# A nanobody against a bacterial CdiA-CT RNase A domain

A lone tryptophan lies among the arginines at one edge of this site, on a bacterial CdiA-CT RNase A domain-containing protein. The structures described here were modeled, so every effect on binding is a prediction and none was measured.

Target sequence: MLTRSATYPDRETAQWATQAVVSQNEQLVHRWLTRADRERLTIEAHWPSRAEPVGQVLPQATMLAGHPPVDVRAARVVLKRAPDSALGFTVHATFPILP

Starting nanobody: QVQLQESGGGLVAAGGSLRLSCAASGNVDDLSSLGWYRQAPGKERELVASIYITGYLVYADSVKGRFTISRDNAKNTVYLAMASLKPEDTAVYYCAARDAYDDSDDYGYDRAPDYWGQGTQVTVSS

Backbone model:
Amino acid sequence: MLTRSATYPDRETAQWATQAVVSQNEQLVHRWLTRADRERLTIEAHWPSRAEPVGQVLPQATMLAGHPPVDVRAARVVLKRAPDSALGFTVHATFPILP
Amino acid sequence: QVQLQESGGGLVAAGGSLRLSCAASGNVDDLSSLGWYRQAPGKERELVASIYITGYLVYADSVKGRFTISRDNAKNTVYLAMASLKPEDTAVYYCAARDAYDDSDDYGYDRAPDYWGQGTQVTVSS
């Protein structure tokens, strides 16, 4: 099994990226919330022109070659249904990604 | 419950052009991205270009400036315009799509596409 890591640099960047992914996929989220099936929704967003990276990723091949983590400007968010919450979902996972 | 059908492959001389098409049908509103992969003989399948529902475009470095991905939302069709073709571009080209409603526990950076077409051969002669 490949070992990989993905990290945001701080809580503020994690919050910004997570909110941005959800907002940029609002129509998908809205359609998903109106369905009765599919427990999870996986969504992504990319900011190639952002001045600062949103996080770092360490692919197994990069790790095995002895190279440092890669700066990235994209993130993935996994939502899970939460019918008792105000939004109807919770953030199950959030992490930076290679595009 | 998405079906992908490629067309437009063939034999072309180096320096030439081709345009691939991929028609998507079924639950196409469930897709978060749609794009193209290729596999040359003896090589691993690699991303060529993809278009995300957010409007973001991705290209492999080897094709930047030569290939253009585009989408016709009314026809649920994605296109790959290939120009300045090289013998190294010879491969089977696959249309591929990612389902936004993936229930898998694998949410690492290398999540594979959920749907694949059967592929179309592109052969670039020297």

Residues are numbered sequentially along each chain, not by an antibody scheme. Mutations always belong to the binder, and each trial was built on and compared with the working design, the best so far.

## Trial 1: V58N

V58, in CDR2, had no steady contact with the target. With asparagine there, predicted affinity rose, and V58N entered the working design. N58 only grazed target P99, too little to explain the gain.

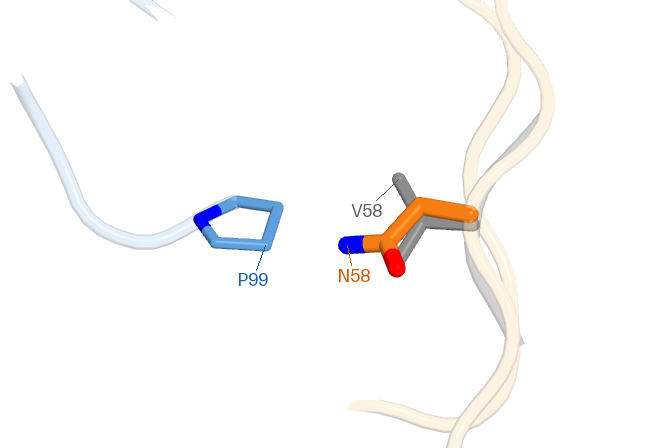
V58N beside target P99, with the old side chain gray, the new one orange and target residues blue. Each close-up shows one of several predicted models, with close polar atoms joined by dashes; some don't hold up in repeat predictions, and the text doesn't count them.

## Trial 2: Y56D/G108L

Y56 in CDR2 rested against target H46 and P48, while G108 in CDR3 made a backbone hydrogen bond to target R76. The pair was predicted to destabilize the complex. D56 kept H46 and hydrogen-bonded to its backbone but lost P48; L108 traded R76 for target F95. Either loss could have been responsible.

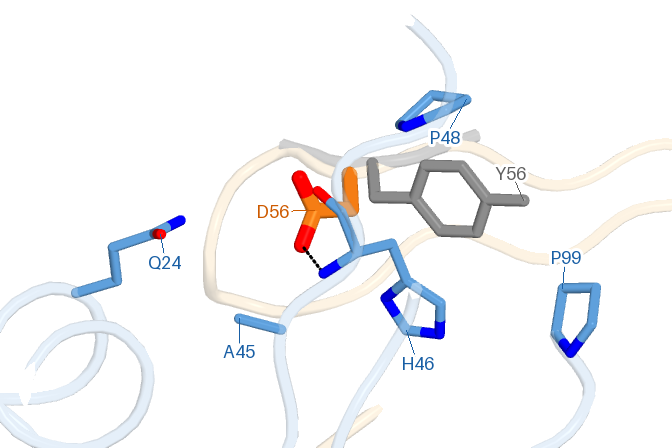
Y56D with target H46, P48 and P99.

## Trial 3: Y56T

The tyrosine against target H46 and P48 was now replaced alone. Predicted affinity fell. T56 still touched both and bonded to the H46 backbone, suggesting that a small polar group cannot replace a broad ring lying against histidine and proline.

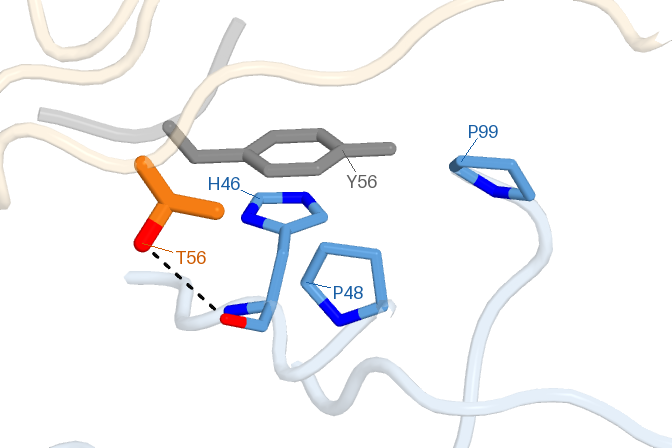
Y56T with target H46, P48 and P99.

## Trial 4: N58H

N58 had only brushed target P99. Histidine left predicted affinity about the same, so asparagine stayed. H58 leaned on the proline while binder D29 lost its packing against target R31, with no apparent net benefit.

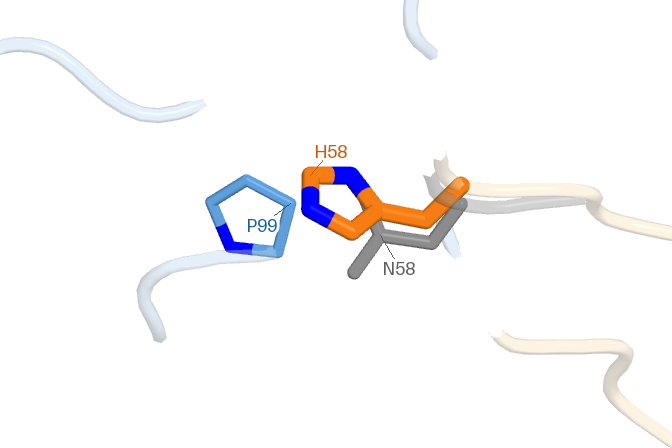
N58H beside target P99.

## Trial 5: D29E/D102T/Y109T

D29 in CDR1 lay against target R31, hydrogen-bonding through its own backbone. In CDR3, D102 skimmed target R40 and T42, and Y109 met target F95. The model scored this variant level with the working design, and it was not kept. E29 and T102 preserved the old contacts, while T109 moved to target L98, perhaps an even exchange.

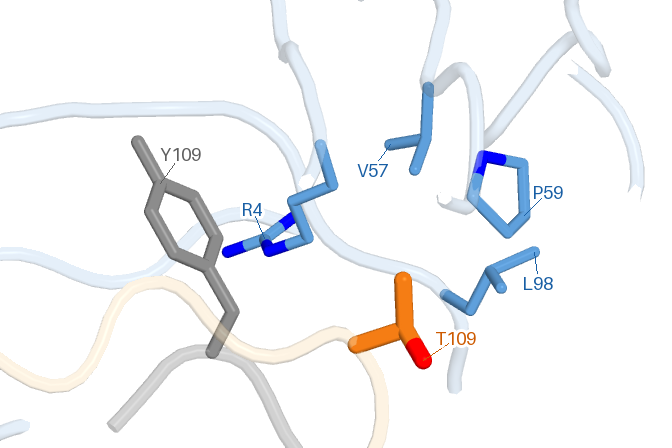
Y109T near target R4, P59 and L98, with the old binder laid onto the new pose.

## Trial 6: T54N/N58Y/Y101D

T54 touched target Q24, N58 grazed target P99, and Y101 in CDR3 nestled among target W32, R35, R38 and L41. Predicted affinity fell sharply. N54 hydrogen-bonded to Q24 and Y58 packed against P99. D101 formed a salt bridge with R35 but gave up W32 and L41 and approached the like-charged target D37. Losing the ring from this partly hydrophobic pocket was the likeliest cause, though it was not tested alone.

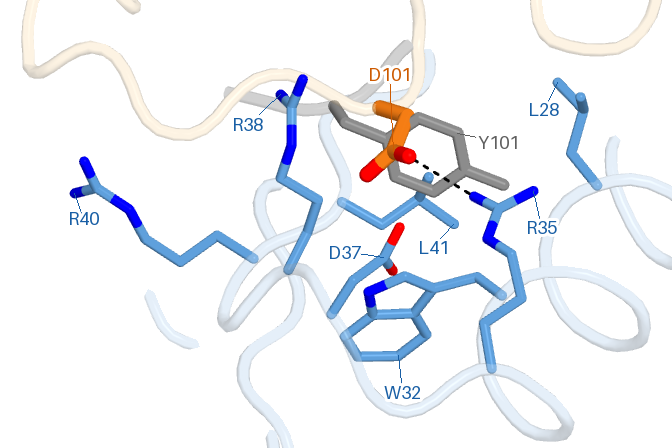
Y101D among target W32, R35, D37, R38 and L41.

## Trial 7: Y56T/G108Y

Y56 covered target H46 and P48, and the G108 backbone bonded to target R76. By the model, the double mutant was less likely to bind. T56 kept both neighbors, but Y108 lost the hydrogen bond, and binder Y107 left target H92. Y56T had already been unfavorable alone, so the share of G108Y was unclear.

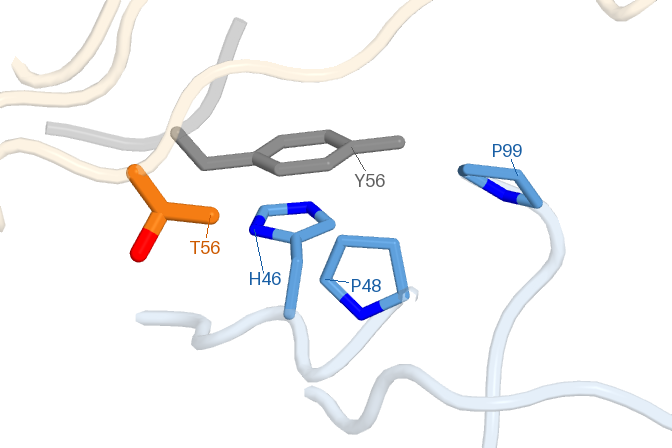
Y56T against target H46 and P48, with P99 also drawn.

## Trial 8: Y56M/D110Q

These mutations replaced the ring against target H46 and P48 and a CDR3 aspartate that scarcely reached target L2. Predicted affinity was lower. M56 lay against target A45 and H46, Q110 met target L98, and binder Y52 shifted from H46 to target E44. A flexible hydrophobic chain may have been a poor substitute for the flat ring.

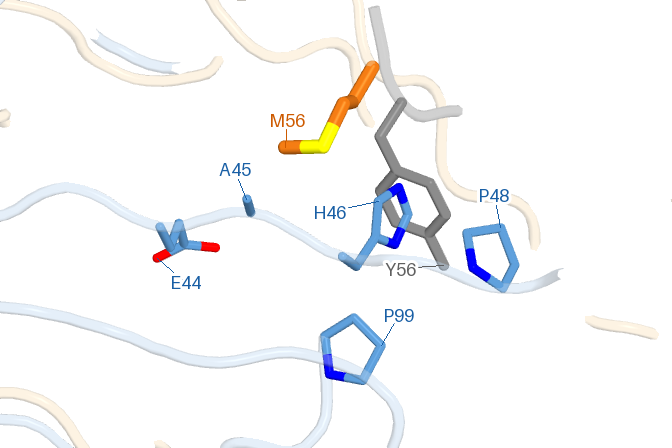
Y56M with target A45, H46 and P48.

## Trial 9: Y101F/Y109E/D114S

Y101 filled the pocket beside target W32, Y109 touched target F95, and D114 in CDR3 had no steady partner. Together the mutations were predicted to stabilize the complex, and all were carried forward. F101 kept the pocket contacts, so the hydroxyl appeared dispensable. The E109 backbone bonded to target R76, binder R111 settled against target T42 and R76, and S114 remained free. No single mutation could be credited.

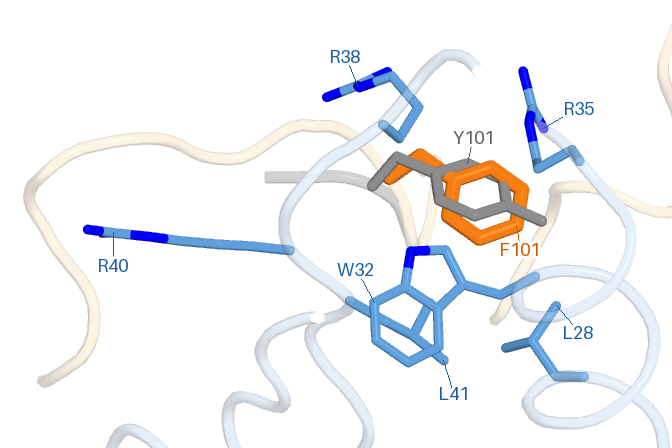
Y101F among target W32, R35, R38 and L41.

## Trial 10: Y52T

Y52 in CDR2 leaned on target H46. The threonine variant scored below the working design in the model. T52 made no lasting contact, probably because it was too short to reach.

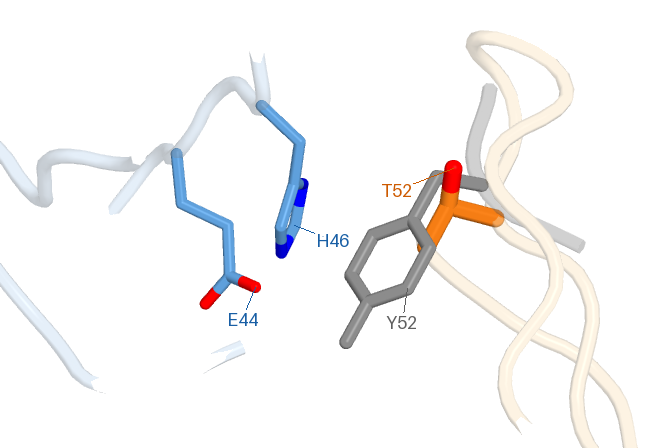
Y52T with target E44 and H46.

## Trial 11: Y56Q/D102Y/G108Q

Y56 lay on target H46 and P48, D102 brushed target R38, and the G108 backbone now bonded to target R4. This variant was far less likely to bind, by the model. It could not be placed on the target with confidence, leaving no contacts to interpret.

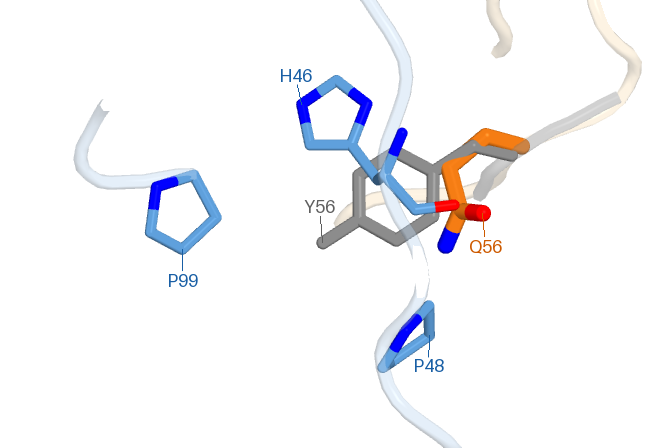
Y56Q with target H46, P48 and P99.

## Trial 12: Y52T/A100H/E109Y

Y52 touched target H46. In CDR3, A100 met target L28 and paired backbones with target T42, while the E109 backbone bonded to target R76. Predicted affinity dropped steeply. The pose shifted: T52 hardly reached H46, Y109 moved to target T3, A6 and F95, and binder I53 and T54 lost their helix contacts. H100 kept its backbone pairing and added target L41, but its bulk may have displaced the binder.

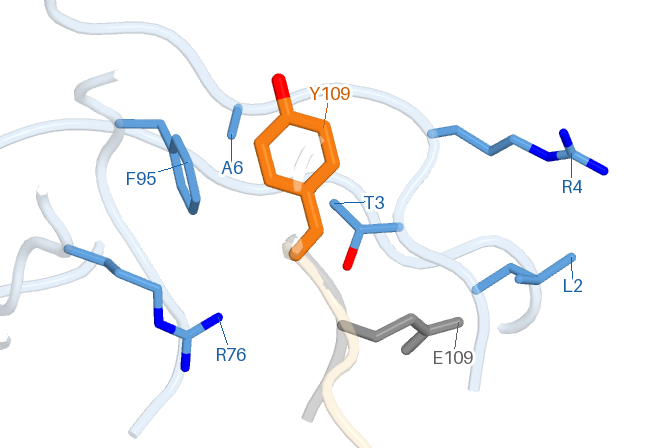
E109Y near target T3, A6, R76 and F95.

## Trial 13: Y52W

The tyrosine against target H46 became a larger aromatic residue. Predicted affinity was essentially unchanged, and tyrosine stayed. W52 spanned target E44 and H46, suggesting room for a bigger ring but little reward.

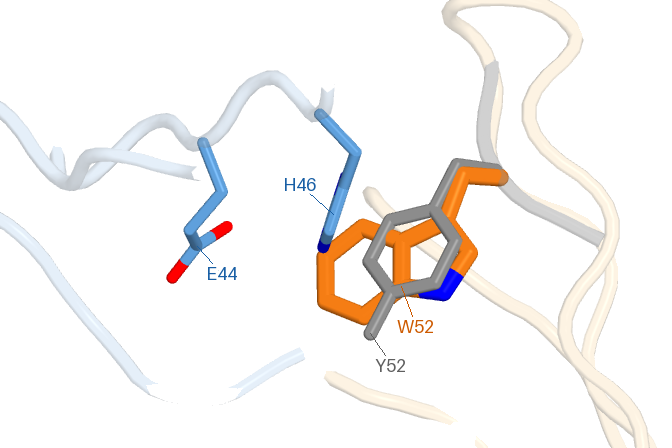
Y52W with target E44 and H46.

## Trial 14: Y52R/T54D

Y52 rested on target H46 and T54 on target Q24. The pair made little difference to predicted affinity and was set aside. R52 formed a salt bridge with target E44, and both new residues hydrogen-bonded to H46. Packing lost elsewhere, including binder I53 against target L28, may have offset these polar gains.

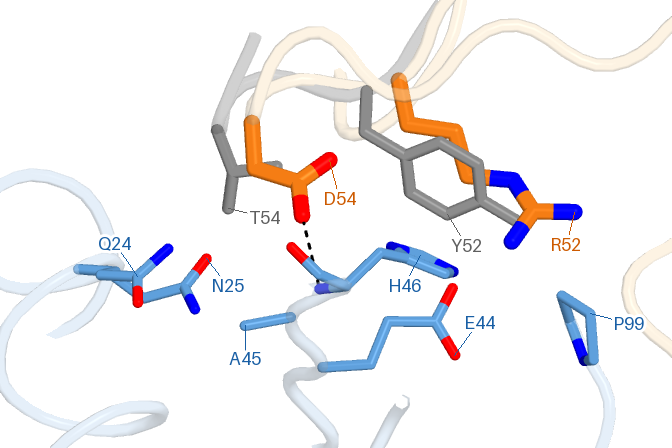
Y52R/T54D with target Q24, E44 and H46.

## Trial 15: Y52L/D102I/Y107R

Y52 contacted target H46, D102 skimmed target R38, and Y107 in CDR3 lay against target F95. The combination was predicted to destabilize the complex. L52 exchanged H46 for target E44, I102 paired backbones with target R40, and R107 still met F95. Losing H46, or placing a cation near the target's arginines, could explain the decline.

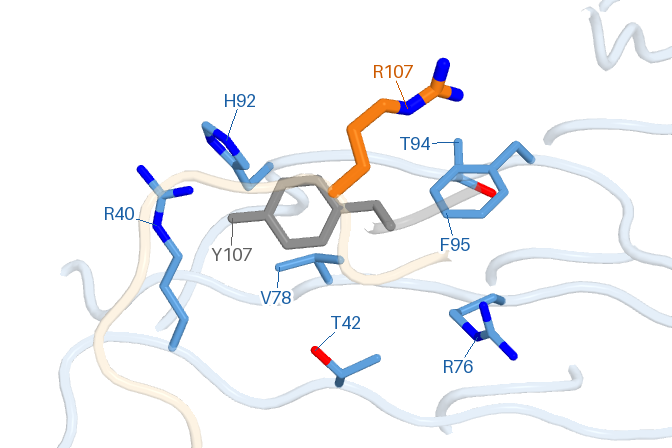
Y107R near target R40, R76, H92 and F95.

## Trial 16: I53V/E109R

I53 in CDR2 touched target L28, and the E109 backbone bonded to target R76. Predicted affinity was higher, and both mutations joined the working design. V53 kept L28, R109 reached target M1, and binder Y52 added target E44. These contacts did not reveal which mutation helped.

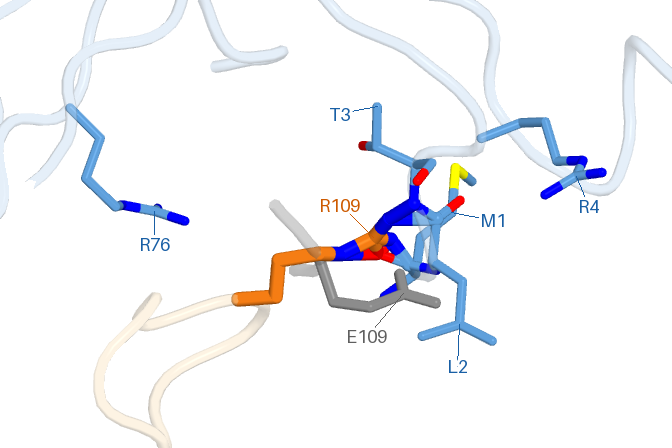
E109R near target M1, R4 and R76.

## Trial 17: D30R

D30 in CDR1 formed a salt bridge with target R31. Reversing its charge raised predicted affinity, and D30R was kept. R30 paired with target D37 despite the nearby target R38, while binder D29 gained a salt bridge with target R35. The neighbors seemed to match the local mixture of charges better than adjacent aspartates had.

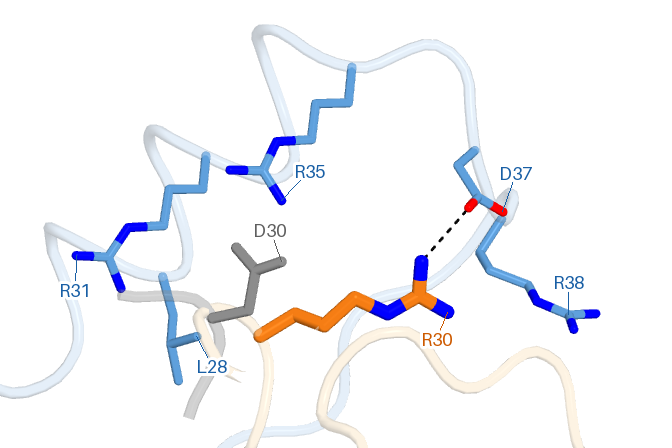
D30R with target R31, R35, D37 and R38.

## Trial 18: D29Q/Y56Q

D29 engaged target R31 and R35, while Y56 covered target H46, P48 and P99. The model scored the variant far below the working design. Q29 lost the R35 salt bridge and Q56 kept only H46. Binder D105 and Y107 also lost target R40 and F95, respectively, suggesting a disturbance that spread across the interface.

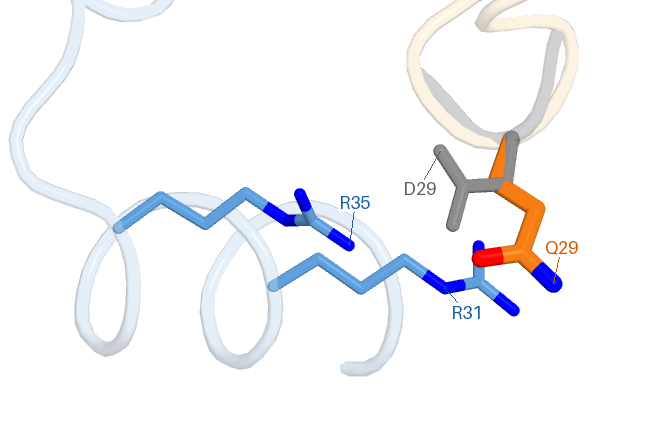
D29Q beside target R31 and R35.

## The final design

The best design came from trial 17. It carried D30R/I53V/V58N/Y101F/Y109R/D114S relative to the start, with a confidently modeled interface and far higher predicted affinity.

Final nanobody: QVQLQESGGGLVAAGGSLRLSCAASGNVDRLSSLGWYRQAPGKERELVASIYVTGYLNYADSVKGRFTISRDNAKNTVYLAMASLKPEDTAVYYCAARDAFDDSDDYGRDRAPSYWGQGTQVTVSS

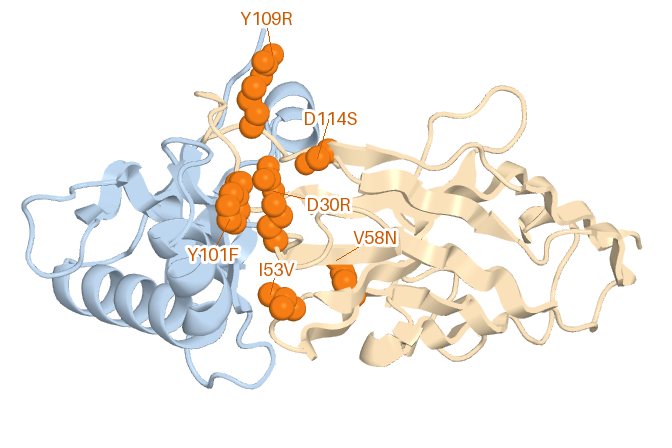
The final complex, with the target pale blue, the binder pale orange and side chains that differ from the start as orange spheres.

## What this target wants from a binder

The predictions favored an aromatic ring at binder position 101, against target W32 and L41, and tyrosine at 56, across target H46 and P48. Position 52 suited a side chain large enough to contact H46, such as tyrosine or tryptophan, and asparagine was preferred to valine at 58. In the final model, binder Y107 covered target V78, H92, A93 and F95, while the small A100 and V53 met target L28.

Charge was best matched locally: binder D29 to target R35, R30 to target D37, D105 to target R40, and R111 to target E44. The backbones of binder A100 and D102 paired with the target strand at T42 and R40.

The predictions argued against shortening 52 to threonine or removing the ring at 56. Aspartate at 101 and bulk at 100 or 108 also warranted caution, although these appeared only alongside other mutations.